# Designing an antibody Fv against a DUF6883 protein

The target was the DUF6883 domain-containing protein from Methylobacterium radiodurans.

Target sequence: MTEALIGHLIGERSAVRTDVVHGRRRLIAEGPLATPDGREPRVRTVWQYTAAGTGRRLVTAVSLTR

Starting Fv (heavy chain H:, light chain L:, each numbered sequentially): VH: QVQLQQSGAEVKKPGESLKISCKGSGYKFIVHPIGWVRQMPGKGLEWMGIIMPIFDETRYSPSFQGQVTISADKSISTAYMQWSSLKASDTAMYYCARTLLAGLGADDLRLLGIFDIWGQGTMVTVSS VL: DIQMTQSPSTLSASVGDRVTITCRASQSIRNYLAWYQQKPGKAPKLLIYQASSLYSGVPSRFSGSESGTEFTLTISSLQPDDFATYYCQQYYSDSITFGQGTKLEIK

Co-folded model of the target and the binder:
Amino acid sequence: MTEALIGHLIGERSAVRTDVVHGRRRLIAEGPLATPDGREPRVRTVWQYTAAGTGRRLVTAVSLTR
Amino acid sequence: QVQLQQSGAEVKKPGESLKISCKGSGYKFIVHPIGWVRQMPGKGLEWMGIIMPIFDETRYSPSFQGQVTISADKSISTAYMQWSSLKASDTAMYYCARTLLAGLGADDLRLLGIFDIWGQGTMVTVSS
Amino acid sequence: DIQMTQSPSTLSASVGDRVTITCRASQSIRNYLAWYQQKPGKAPKLLIYQASSLYSGVPSRFSGSESGTEFTLTISSLQPDDFATYYCQQYYSDSITFGQGTKLEIK
Repeated sequence: MTEALIGHLIGERSAVRTDVVHGRRRLIAEGPLATPDGREPRVRTVWQYTAAGTGRRLVTAVSLTR
Repeated sequence: QVQLQQSGAEVKKPGESLKISCKGSGYKFIVHPIGWVRQMPGKGLEWMGIIMPIFDETRYSPSFQGQVTISADKSISTAYMQWSSLKASDTAMYYCARTLLAGLGADDLRLLGIFDIWGQGTMVTVSS
Repeated sequence: DIQMTQSPSTLSASVGDRVTITCRASQSIRNYLAWYQQKPGKAPKLLIYQASSLYSGVPSRFSGSESGTEFTLTISSLQPDDFATYYCQQYYSDSITFGQGTKLEIK
């Protein structure tokens, strides 16, 4: 799972954008997520800075119907 | 084919400005932080700082804070290091390096300051 | 800053030898330690991260271990390609630091 989420974030098939929510910068990635069954559903992942400022942690992952 | 290509060697005099470049190719540049590492002749490796290109956000080593400026241009997948006034003590090899993205556990997916892909280096020589 | 102290500074060995290089952190860094190899005139190459995880493409003769704040890099059977300088690096803090390096020379 961890490798699939990282692959989704860094993969060329995902679009990335940023926003600010409650004063915190977020990185949003949308695109296919590798799955064991090979379906590769389209997923949005949201990543946020760690308290140390250089790390990112997954905040949420949601399936997209598109 | 993931690579970082740095600009060529520089020979400068004290007091001159300089901007060196590091161009990434073969990967998604904007989501990988880029670090800069100095190696003085015959010496070890020194971490100078790191930039997160998507946020244009930098963190400097305390030893280099205020000494250099690290920046990036996402539209051309390029990071930069810049001196406003070079000193003879700035003579060194300068590397840029891409961070390895690795998780520390199921719920801690950190972008860590470890470097999996390195540029070839830019030799900067500052002498009278 | 977290200081990383390597030993020895220079190590002489022959092809086929088992060699061990040590790195000590000035405080706990858990397993947030990496090892790099650098040959003259070349950029460093990542060998190991998380103290003991082999980076992709690194030969299995390289291994890493930890005990408290002491970390070791071991080469089980030295090959000609392994003569280089080795650096440890902590990434536990936001201020990354490297060890001073250990030069591994042919005997």

All structures and binding changes here were predicted by a computational model, and none was measured.

## The target's helix and strands

In round 1, the H:L109I form of the binder was predicted to grip the target about as tightly as the starting design. In CDR-H3, the leucine had rested against target T2, L5, I6, W47 and L58, and isoleucine kept all but L58. Elsewhere, H:V31 gained target L9 and L27, H:L101 moved from target I10 to I6, and L:D94 lost its packing against target A52. These changes may have cancelled out, and the starting design remained the incumbent.

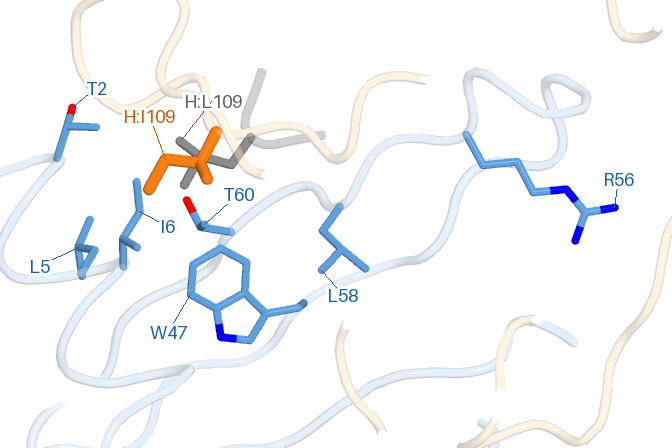
H:L109I is shown near target I6, W47 and L58, with the old side chain gray, the new one orange and target residues blue. The close-ups each come from a single predicted structure, whose polar contacts are dashed; the discussion ignores those that don't recur across predictions.

Introducing H:M52L/L:D94T in round 2 left predicted affinity about the same. In CDR-H2, leucine kept the methionine's contact with target Y49 and added R56. In CDR-L3, the aspartate had lain against target A52, whereas threonine only grazed A52 and T54. Neither mutation was kept.

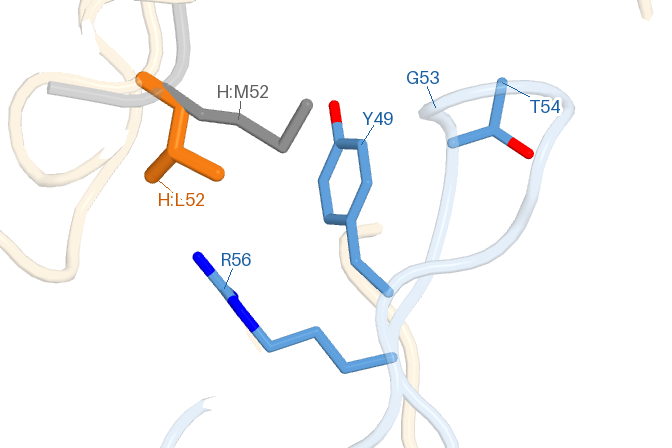
H:M52L is shown beside target Y49 and R56.

With H:I30W/H:L101R/H:G105S in round 3, predicted binding went down. H:I30 in CDR-H1 had contacted target V16, while in CDR-H3 H:L101 had met target I10 and H:G105 had brushed T2. The variant could not be placed reliably on the target. A bulky ring or a charge at those hydrophobic contacts may have been responsible, but neither was tested alone.

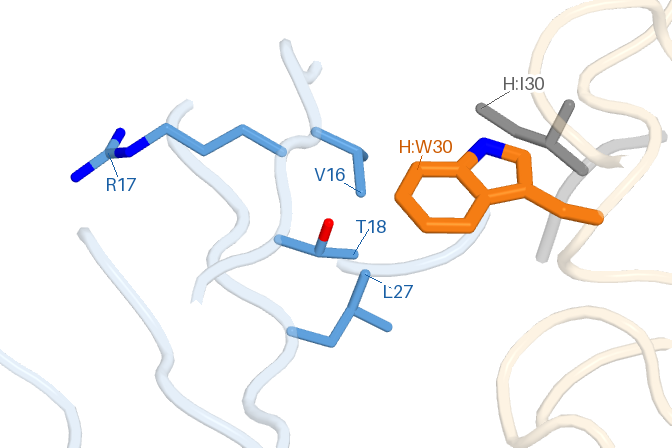
H:I30W is shown with target V16, T18 and L27.

Round 4 flagged H:P33R/H:I54L/H:L109Y for a predicted affinity loss. H:P33 had lightly touched target R56, H:I54 had covered V16, T18 and L27, and H:L109 had sat between the target's helix and W47. No dependable pose emerged, so repulsion between arginines and crowding by tyrosine remained only possibilities. The incumbent stayed.

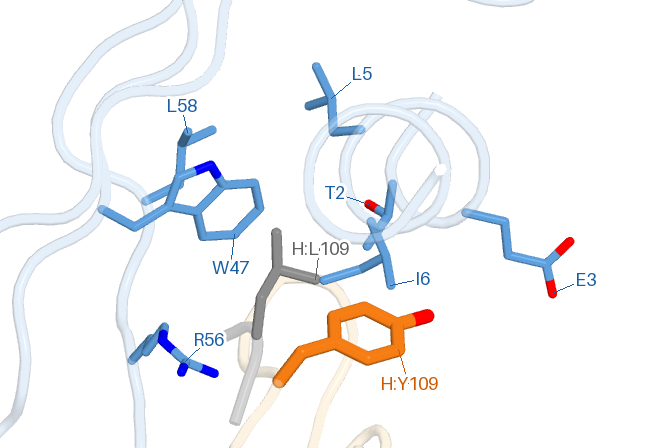
H:L109Y is shown among target L5, I6, W47 and L58.

In round 5, the H:M52D/H:E57D/H:A102N form was predicted to grip the target far more tightly. Where methionine had simply leaned on target Y49, H:D52 kept that contact, hydrogen-bonded to the tyrosine and formed a salt bridge with target R56. The shorter H:D57 preserved the salt bridge to target R25, and H:N102, like the alanine before it, made only glancing contact with the helix.

The pose also shifted. H:L109 left target T2 and L5 and gained packing and a backbone hydrogen bond with R56, while H:L111 reached target Y49 and H:I54 lost V16. The new polar pairing at H:D52 was a plausible source of the gain, although no variant isolated it. All three mutations passed into the new incumbent.

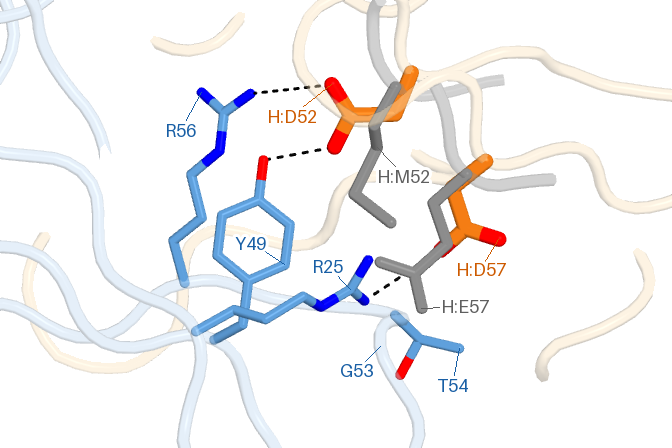
H:M52D/H:E57D is shown with target R25, Y49 and R56.

## CDR-H1, CDR-H2 and the target's loops

Introducing H:Y27S/H:V31I/H:D107V in round 6 lowered predicted affinity. H:I31 added contact with target L9, and H:V107 gained packing and a backbone hydrogen bond with target L58, where the aspartate had only skimmed R56 and R57. However, H:S27 lacked the backbone hydrogen bond that H:Y27 had made to target E12. That loss may have outweighed the additions, and the set was dropped.

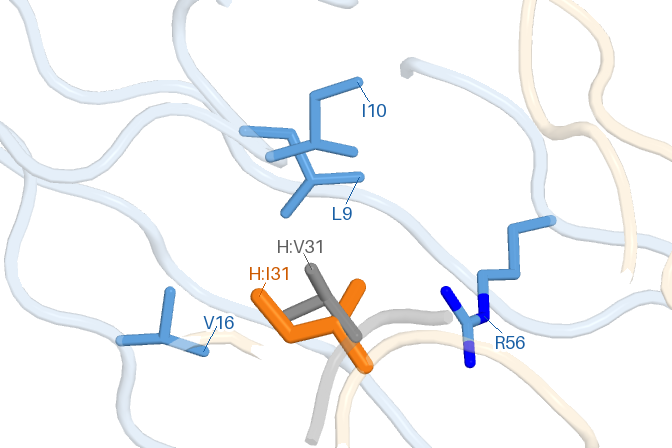
H:V31I is shown near target L9, I10, V16 and R56.

With H:R59N in round 7, modelled binding fell. This CDR-H2 arginine had hydrogen-bonded to the backbone of target A52 and lain along T54. Asparagine, probably too short to reach that loop, made no lasting contact. H:L111 also lost its backbone bond to target T54 and its contact with Y49, so the effect spread into CDR-H3. The arginine was retained.

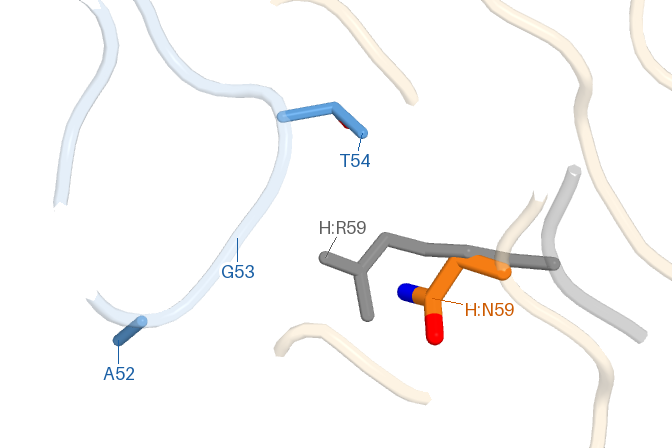
H:R59N is shown beside target A52, G53 and T54.

Round 8 flagged H:K28Y for a large predicted affinity loss. The CDR-H1 lysine had donated hydrogen bonds to the backbone of target L9, G11 and S14 while resting against I10 and V16. With tyrosine, the model found no convincing complex. A lysine's ammonium group can serve several carbonyls at the end of a helix, which a phenol probably could not reproduce.

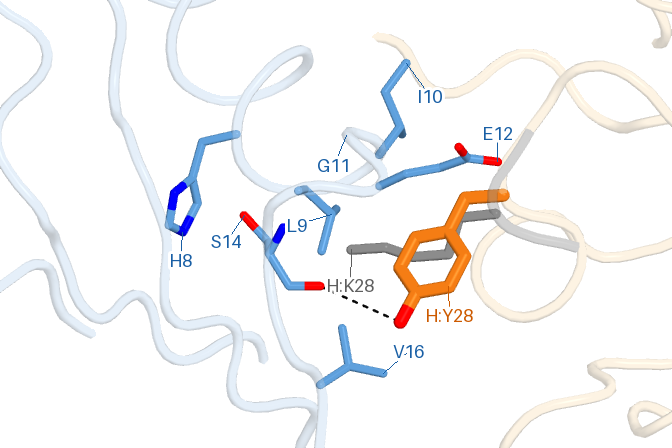
H:K28Y is shown with target L9, G11, S14 and V16.

In round 9, the H:K28L/H:L101V form was predicted to grip the target far less tightly. Leucine had no side-chain donor to replace the lysine's hydrogen bonds, and valine shortened the residue that had met target I10. The pose was too uncertain to interpret, but the result fitted a need for more than hydrophobic bulk at H:28.

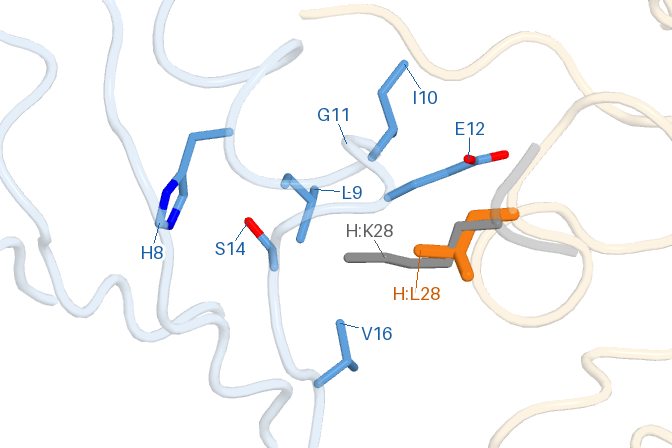
H:K28L is shown near target L9, I10, G11 and S14.

Introducing H:K28H in round 10 sharply lowered predicted affinity and again left the pose unresolved. Histidine can donate hydrogen bonds, but it is shorter, stiffer and mostly neutral. Together, the three replacements suggested that this site depended on lysine's reach and charged tip. None was carried forward.

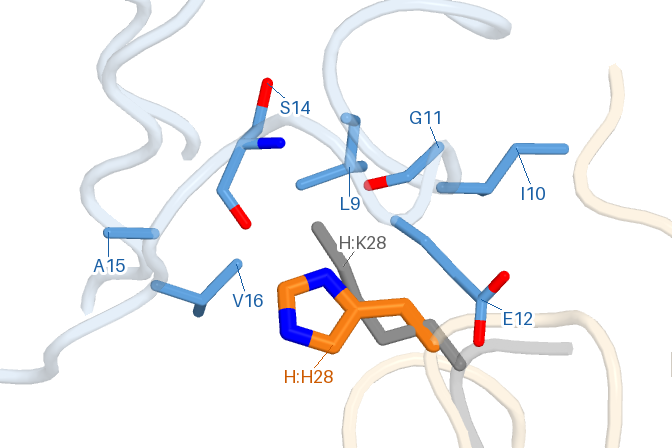
H:K28H is shown alongside target L9, G11, E12 and S14.

With H:F55L/H:R59G in round 11, predicted binding dropped steeply. The H:F55 ring had spanned target T18, R25, L27 and Y49 on the strands. Leucine offered less surface, and glycine removed the side chain that had reached target A52 and T54. The discarded variant had no trustworthy pose, and round 7 suggested that the missing arginine explained at least part of the loss.

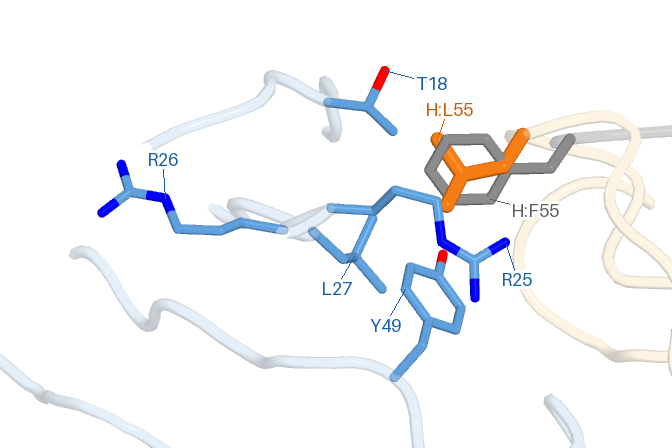
H:F55L is shown with target T18, R25, L27 and Y49.

## The CDR-H3 rim

Round 12 flagged H:D107E as making little difference to predicted affinity. Aspartate had made only fleeting contact with target R56 and R57, and glutamate merely grazed R57. The longer acid gained no salt bridge, and the incumbent stood.

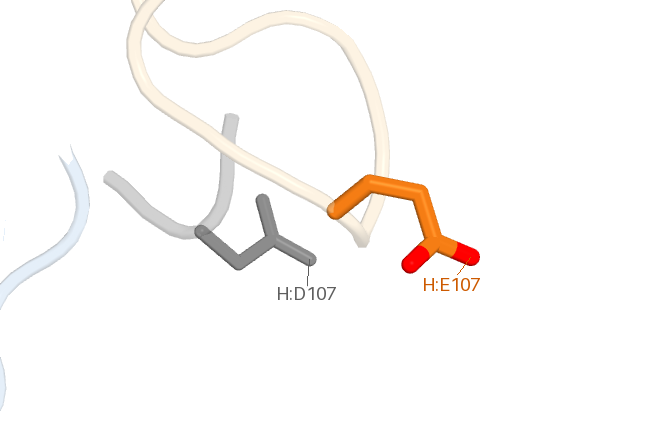
H:D107E is shown with the old binder laid onto the new pose and no target residue close enough to draw.

In round 13, the H:N102Y form was predicted to grip the target less tightly. Asparagine had brushed target I6 and I10, and tyrosine brushed only I6. Such faint contacts did not explain the loss. The mutation was dropped.

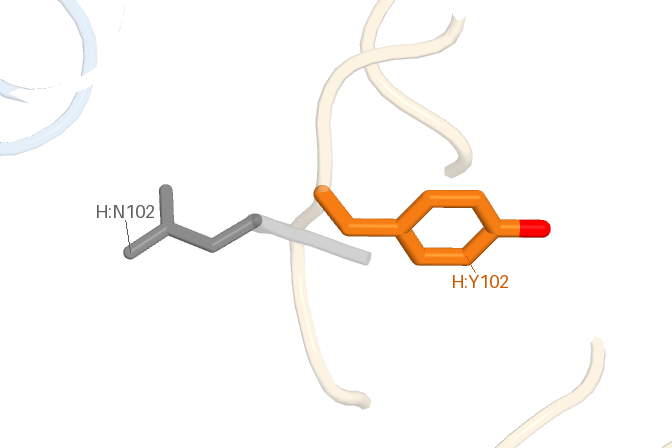
H:N102Y is shown with the old binder overlaid on the new pose, too far from the target for its residues to appear.

## CDR-H2 and the strand surface

Introducing H:Y27I/H:F55E in round 14 greatly lowered predicted affinity. The mutations replaced the tyrosine whose backbone had bonded to target E12 and the ring that had covered the strands. No reliable pose remained. Although target R25 offered a nearby positive charge, glutamate was probably a poor substitute for an aromatic face against L27 and Y49. H:Y27I may also have contributed.

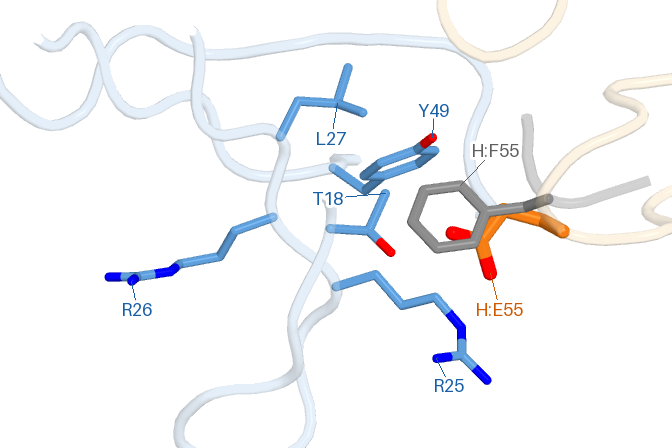
H:F55E is shown near target R25, L27 and Y49.

With H:D52V/H:F55R/H:R59Y in round 15, computed binding fell a long way. Valine could not reproduce the aspartate's polar bonds to target Y49 and R56, H:F55R put a positive charge at the position facing target R25, and H:R59Y replaced the arginine that had held the A52 loop. The complex could not be modelled with confidence, and the effects could not be separated. The incumbent was unchanged.

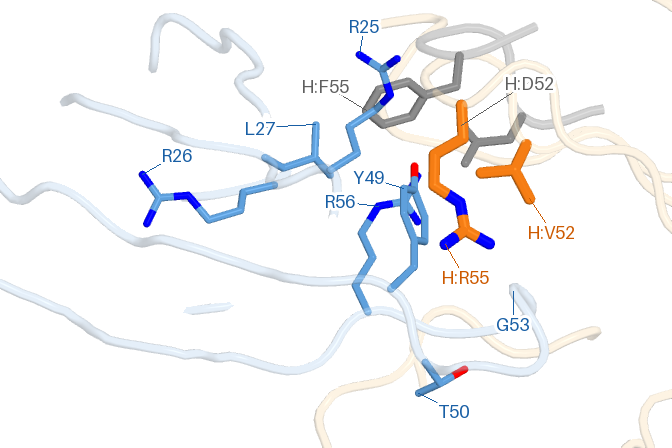
H:D52V/H:F55R is shown with target R25, L27, Y49 and R56.

## CDR-H3 and the helix

Round 16 flagged H:L109I for a predicted affinity gain, and the variant became the incumbent. Both residues contacted target I6, W47 and R56 and formed a backbone hydrogen bond with R56, so the contacts alone gave no explanation. The same mutation had been neutral in round 1. Isoleucine's branching may have suited the site better after the pose shifted in round 5.

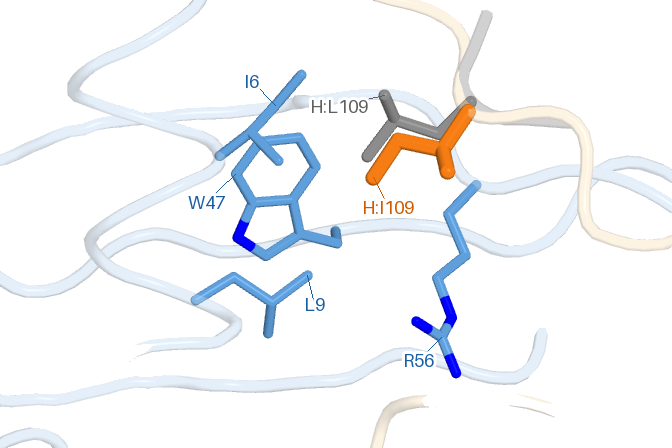
H:L109I is shown among target I6, L9, W47 and R56.

In round 17, the H:G105S/H:I114A form was predicted to grip the target more tightly, and both mutations were kept. Neither original residue had made steady contact. H:S105 only grazed target T2, and H:A114 still made no stable contact.

Elsewhere, H:I30 gained packing against target V16, H:D57 gained a hydrogen bond to target Y49, and the H:A106 backbone bonded to target T2. Hydrogen bonds from H:Y27, H:V31 and H:R59 to target E12, R56 and A52, respectively, disappeared. The benefit was probably indirect, perhaps through the shape of CDR-H3, and could not be assigned to either mutation.

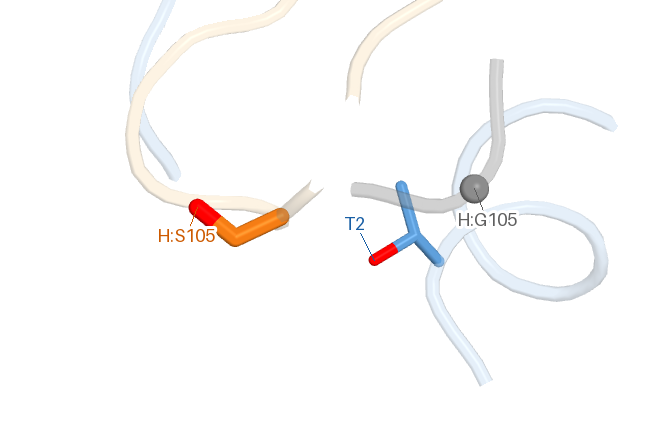
H:G105S is shown near target T2, with the old binder laid onto the new pose.

## The whole interface

The best design carried H:M52D/H:E57D/H:A102N/H:G105S/H:L109I/H:I114A. It was predicted to bind far better than the starting Fv, with a confidently modelled interface.

Final sequence: VH: QVQLQQSGAEVKKPGESLKISCKGSGYKFIVHPIGWVRQMPGKGLEWMGIIDPIFDDTRYSPSFQGQVTISADKSISTAYMQWSSLKASDTAMYYCARTLLNGLSADDIRLLGAFDIWGQGTMVTVSS VL: DIQMTQSPSTLSASVGDRVTITCRASQSIRNYLAWYQQKPGKAPKLLIYQASSLYSGVPSRFSGSESGTEFTLTISSLQPDDFATYYCQQYYSDSITFGQGTKLEIK

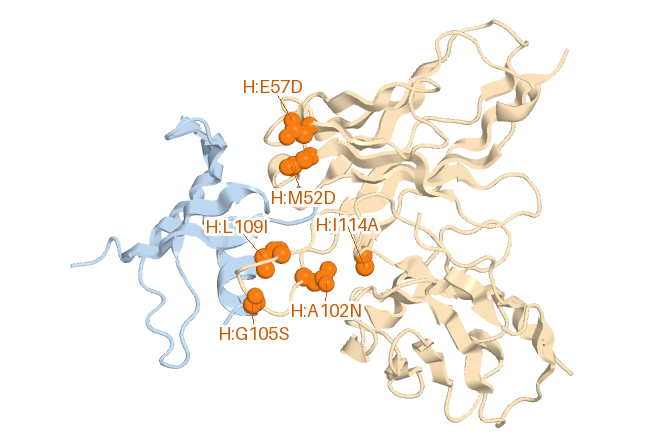
The final complex is shown with the target pale blue, the binder pale orange and side chains that differ from the start as orange spheres.

The predictions favored an interface carried by the heavy chain. In CDR-H1, that meant lysine at H:28 for the backbone of target L9, G11 and S14, with compact hydrophobic residues at H:30 and H:31 against V16 and I10. In CDR-H2, it meant short acids at H:52 and H:57 for target R56, R25 and Y49, beside H:I54 and the aromatic H:F55 on the strands. In CDR-H3, it meant H:L101 against target I10, isoleucine at H:109 against I6 and W47, and backbone pairing from H:A106, H:I109 and H:L111 to target L58, R56 and T54.

The predictions most strongly disfavored variants that replaced H:K28 or H:F55, although the latter was only changed alongside other residues. They also disfavored tyrosine at H:102, asparagine at H:59 while that arginine held the target's loop, and combinations that put large or charged side chains at the aliphatic contacts.